Q: The target is a response regulator from Rhodobacterales, possibly a single domain of it.

Target sequence: MLHSDIDPIIDRVLLIDDDRADQLFYRRIIQRSGLVGELVMFDYASDALDYLTAGECPRVDLILLDINMPRMNGFEFLEAATGQLGEGFVKVLVVMLSSSLNPRDIALAEQFEVVKAYLCKPLDQQGLNCICNLYTSGGQRGPDGIRLLN

Starting minibinder: MRRYKNGPMSESDLKNEIAELILAILALMKKFKNADGDERKRLFIKLLRLLAAALEDLEDFFDKRRRRRRRRRKRKRKQ

A: All structures and binding outcomes here are computed predictions, with no measurements behind them.

Q: What happens to binding if we go with E56→L in the binder?

A: It is predicted to stay roughly unchanged. On the binder's second helix, E56 forms a salt bridge with target R28, while leucine rests against that arginine instead. Nonpolar contact may make up for the lost charge pair. The working design keeps E56.

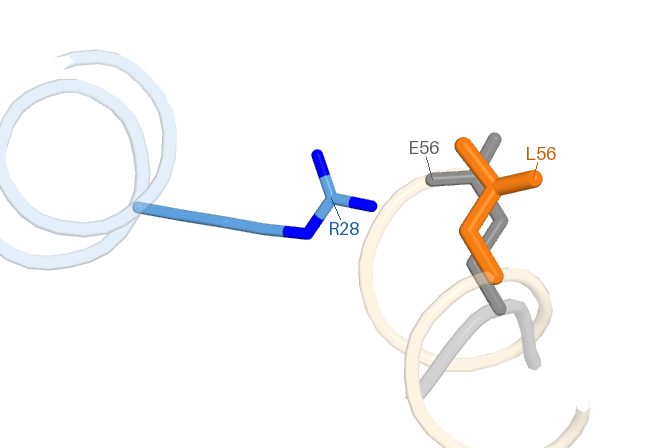
E56→L beside target R28, with the old side chain gray, the new one orange and target residues blue. Dashes in these pictures mark polar contacts in a single prediction; a bond that most other predictions lack is treated as absent in the text.

Q: Tell me what A53→F does to affinity for the target.

A: It leaves predicted affinity about the same. A53, also on the second helix, touches target R28, and the ring reaches target F25 as well. Binder E17 and E20 lose some packing, which may offset the gain. The replacement is not kept.

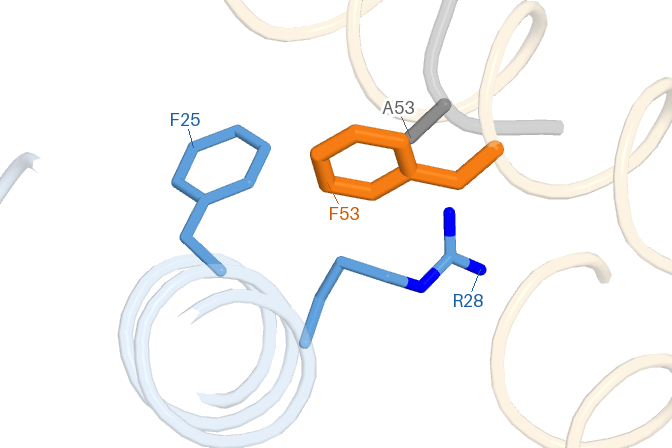
A53→F with target F25 and R28.

Q: Claim: the L21→S mutant is a better binder than the working design. Agree or disagree?

A: Disagree; it is predicted to bind worse. L21 on the first helix lies against target L24, which the small, polar serine hardly reaches. Salt bridges from binder E17 to target R28 and binder E20 to target R27 also disappear, suggesting that the leucine helps seat this helix. L21 stays.

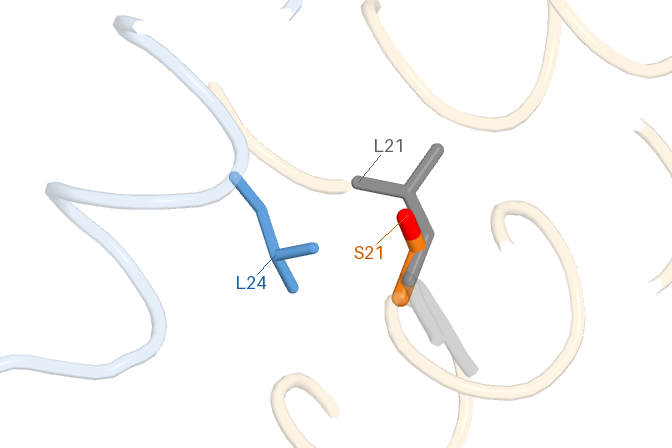
L21→S with target L24.

Q: Is binding gained or reduced with K46→N?

A: Neither, in the prediction. K46 on the second helix pairs with target D19 and D22 and touches A21, whereas asparagine makes no lasting contact. Those salt bridges seem dispensable, though a new one between binder E17 and target R32 may compensate. K46 stays.

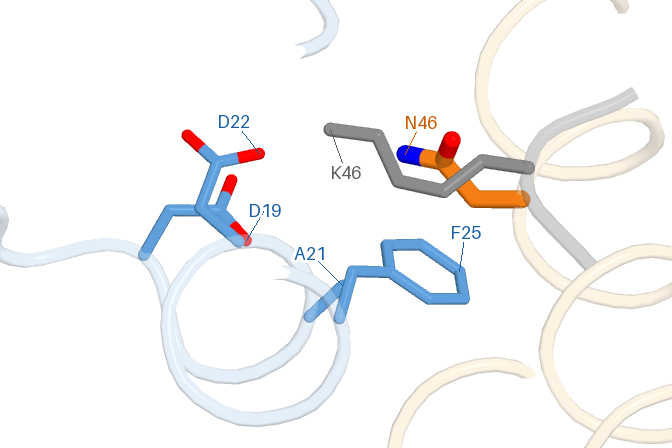
K46→N with target D19, A21, D22 and F25.

Q: What happens to binding with L50→D?

A: Predicted binding gets far weaker. L50 on the second helix covers target A21, and aspartate scarcely meets it. The likely cost is putting a charge, which prefers water, against a nonpolar patch. Binder E20 also loses its salt bridge to target R27. L50 is retained.

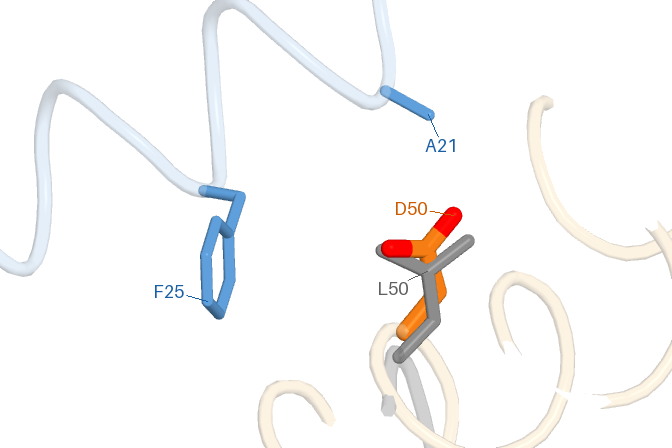
L50→D with target A21 and F25.

Q: Tell me what E20→M does to affinity.

A: It lowers the computed affinity. E20 on the first helix both touches target L24 and pairs with target R27. Methionine preserves the nonpolar contact but cannot form the salt bridge, so the charge appears to matter here. E20 stays.

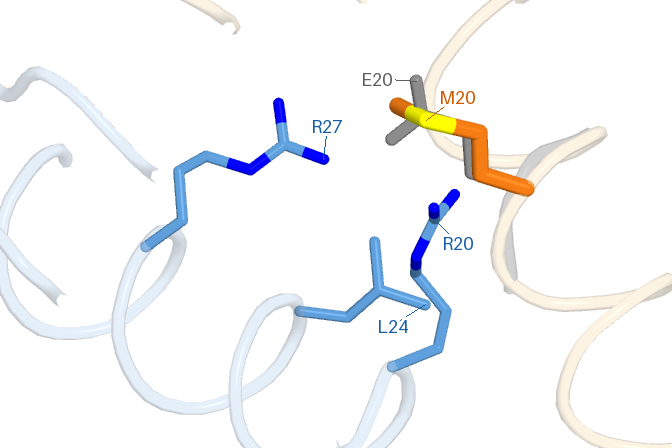
E20→M with target R20, L24 and R27.

Q: Claim: the Y4→D mutant binds better than the working design. Agree or disagree?

A: Disagree; it is expected to bind worse. Y4, on the binder's strand, nestles against target R27, Q31 and M41, and its backbone hydrogen-bonds to that of target L39. Aspartate makes only a hydrogen bond to Q31. The binder shifts and its M1 leaves target V40, F42 and Y51, so the ring probably anchors this whole end. Y4 stays.

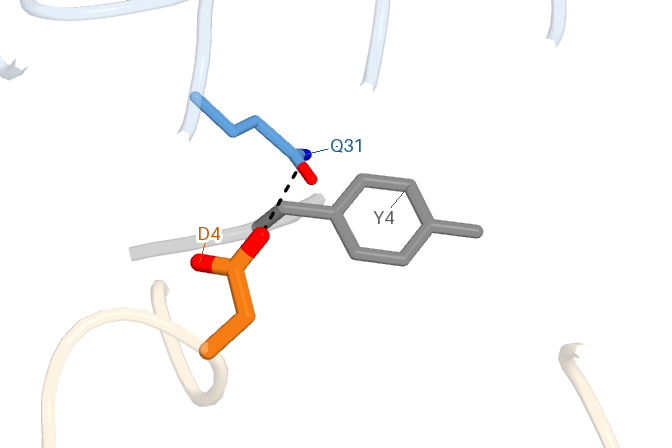
Y4→D with target Q31, the old binder overlaid on the new pose.

Q: Is binding gained or reduced with K46→L?

A: Reduced, by prediction. Leucine gives up the salt bridges to target D19 and D22 and only grazes A21 and D22. Asparagine loses the same bridges without penalty, so that loss alone does not explain the result. The working design keeps K46.

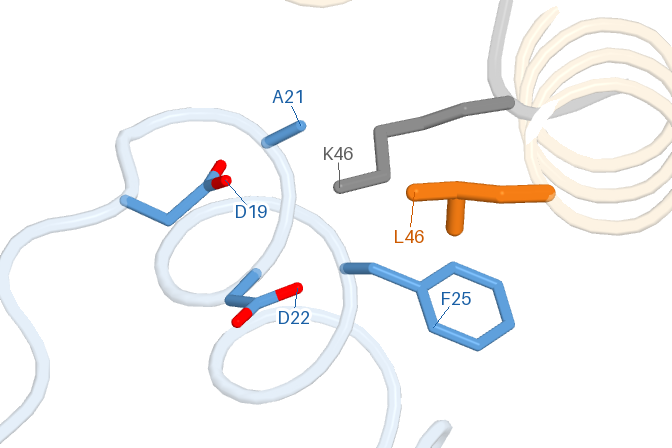
K46→L with target D19, A21, D22 and F25.

Q: What happens if we go with L50→I?

A: Modelled binding gets weaker. Isoleucine still meets target A21 and adds F25, but binder E17 loses its hold on target R28, and binder E20 its contact with target L24. Branching closer to the backbone may alter how the helices sit. L50 stays.

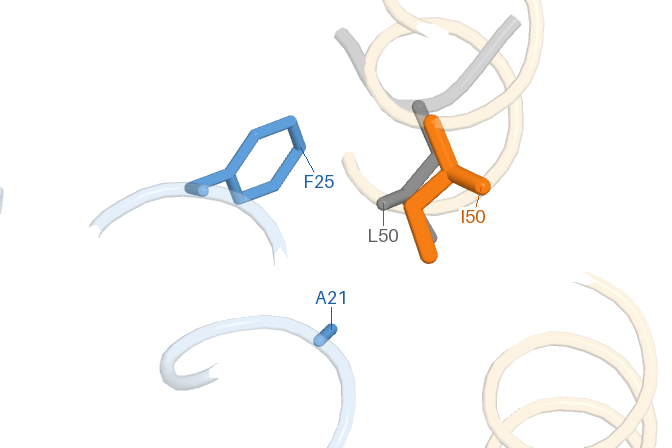
L50→I with target A21 and F25.

Q: Tell me what K46→I does to affinity.

A: It leaves the expected affinity about level. Isoleucine loses the salt bridges to target D19 and D22 and merely brushes A21, again suggesting that they add little. The contacts do not clearly show why it fares better than leucine. K46 remains.

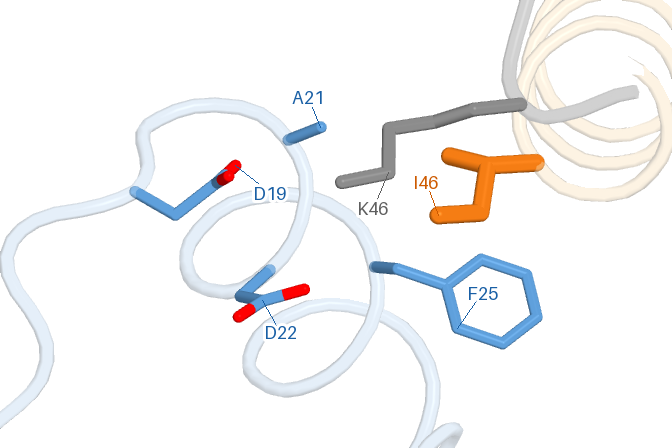
K46→I with target D19, A21, D22 and F25.

Q: Claim: the A53→Y mutant is a better binder than the working design. Agree or disagree?

A: Agree, it is predicted to bind better. Where alanine touches only target R28, tyrosine lies against both F25 and R28 and adds a backbone hydrogen bond with R28. Binder Y4 also gains a hydrogen bond to target R27. Phenylalanine reaches the same residues without benefit, so the hydroxyl may help, perhaps indirectly, at this partly polar site. Y53 enters the working design.

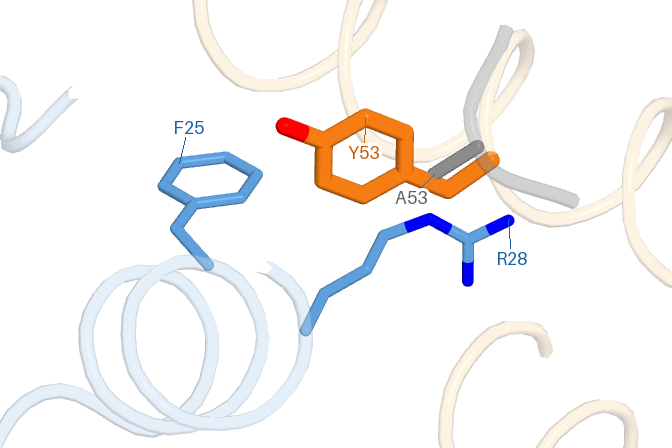
A53→Y with target F25 and R28.

Q: Is binding gained or reduced with M1→F?

A: Neither; predicted binding is about the same. At the binder's N-terminus, both side chains sit against target V40, F42 and Y51. This hydrophobic patch seems to accept a flexible chain or a ring equally well. M1 stays.

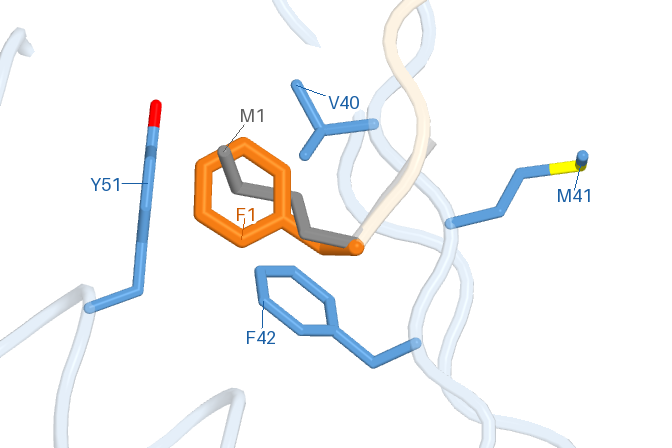
M1→F with target V40, M41, F42 and Y51.

Q: What happens to binding with E17→D?

A: Nothing much, in the prediction. On the first helix, the shorter acid still forms salt bridges with target R27 and R28, so either length appears sufficient. The working design keeps E17.

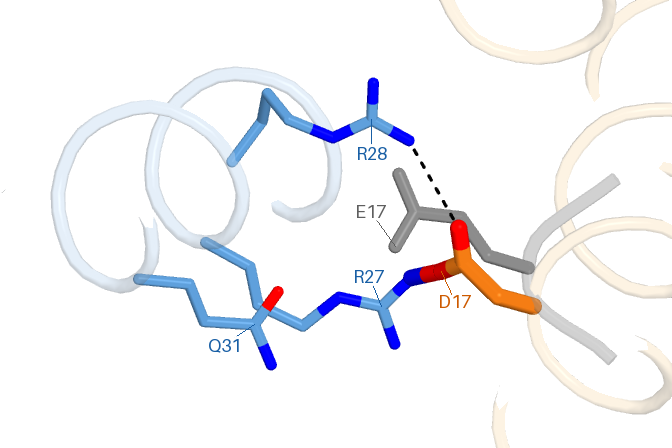
E17→D with target R27, R28 and Q31.

Q: Tell me what A24→E does to affinity.

A: It raises predicted affinity. A24 on the first helix hardly reaches target R20 and L24, while glutamate extends along R20, A21 and L24. The added contact, perhaps helped by the arginine's positive charge, seems to outweigh having target D19, another acid, nearby. Elsewhere, binder E17 gains a salt bridge to target R32, while binder Y53 loses its backbone hydrogen bond. E24 is carried forward.

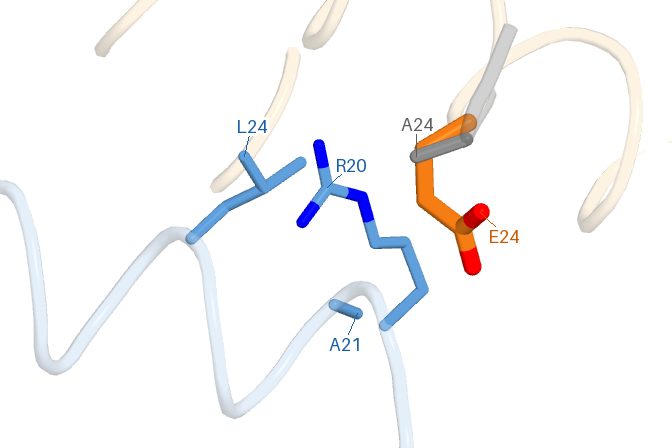
A24→E with target R20, A21 and L24.

Q: Claim: the N6→K mutant binds better than the working design. Agree or disagree?

A: Disagree; the two are predicted to be about equal. In the loop after the binder's strand, lysine keeps the backbone hydrogen bond with target G37, adds contact with target P8 and G34, and bonds to the backbone of target I6. Holding a long, flexible side chain still may cost as much as these contacts return. N6 stays.

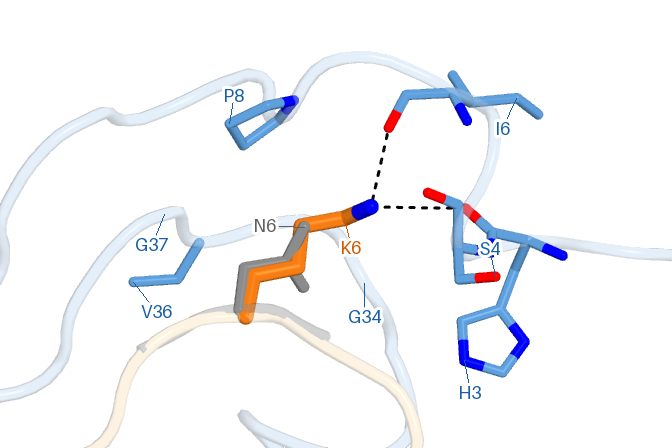
N6→K with target residues including I6, P8, G34 and G37.

Q: Is binding gained or reduced with G7→A?

A: Neither; computed binding is roughly unchanged. G7, in the same loop, makes a backbone hydrogen bond to target H3, which alanine only skims. That bond appears to contribute little. G7 stays.

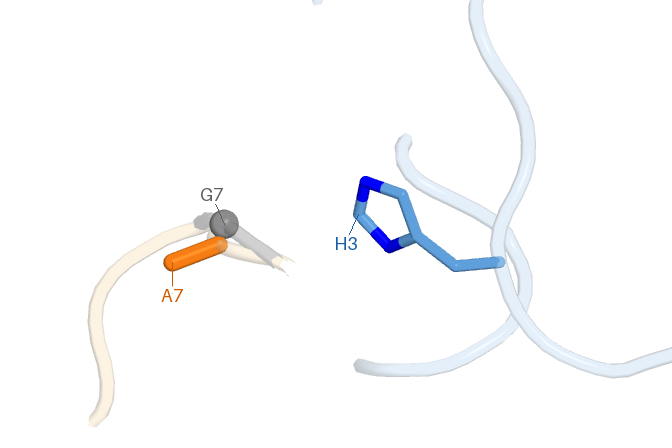
G7→A with target H3.

Q: Which design comes out best overall?

A: The one carrying A53→Y and A24→E. It is predicted to bind far better than the start, with a confidently modelled interface.

Final sequence: MRRYKNGPMSESDLKNEIAELILEILALMKKFKNADGDERKRLFIKLLRLLAYALEDLEDFFDKRRRRRRRRRKRKRKQ

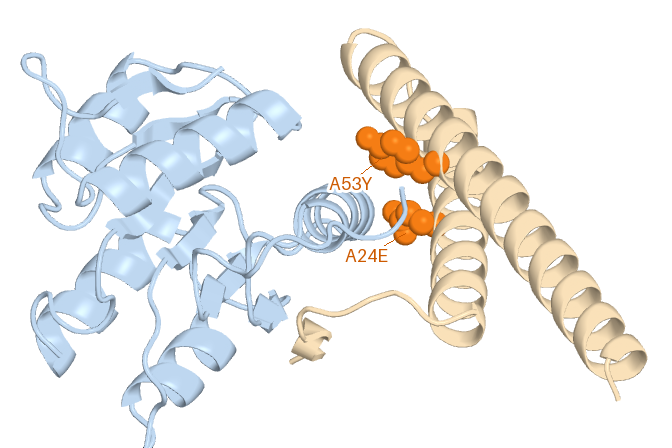
The final complex, with the target pale blue, the binder pale orange and the changed side chains E24 and Y53 as orange spheres.

Q: What does this target want from a binder?

A: The predictions favor helices that cover the target's nonpolar A21, L24 and F25 and offer acids to the arginines around them. On the binder, that means leucine at 21 and 50, tyrosine at 53, and glutamate at 20 and 24. Either acid serves at 17, and binder D57 pairs with target R28 and R32, though its contribution is untested.

They also favor a binder strand hydrogen-bonded to the backbone of target L39 and M41, with tyrosine at 4 and methionine or phenylalanine at 1. Binder positions 6, 7 and 56 tolerate the replacements tried, and 46 accepts asparagine or isoleucine but not leucine.

Above all, the predictions argue against aspartate at binder position 50, where even isoleucine does worse. They also disfavor shrinking binder L21 to serine, trading the charge of E20 for methionine, or swapping the ring of Y4 for aspartate.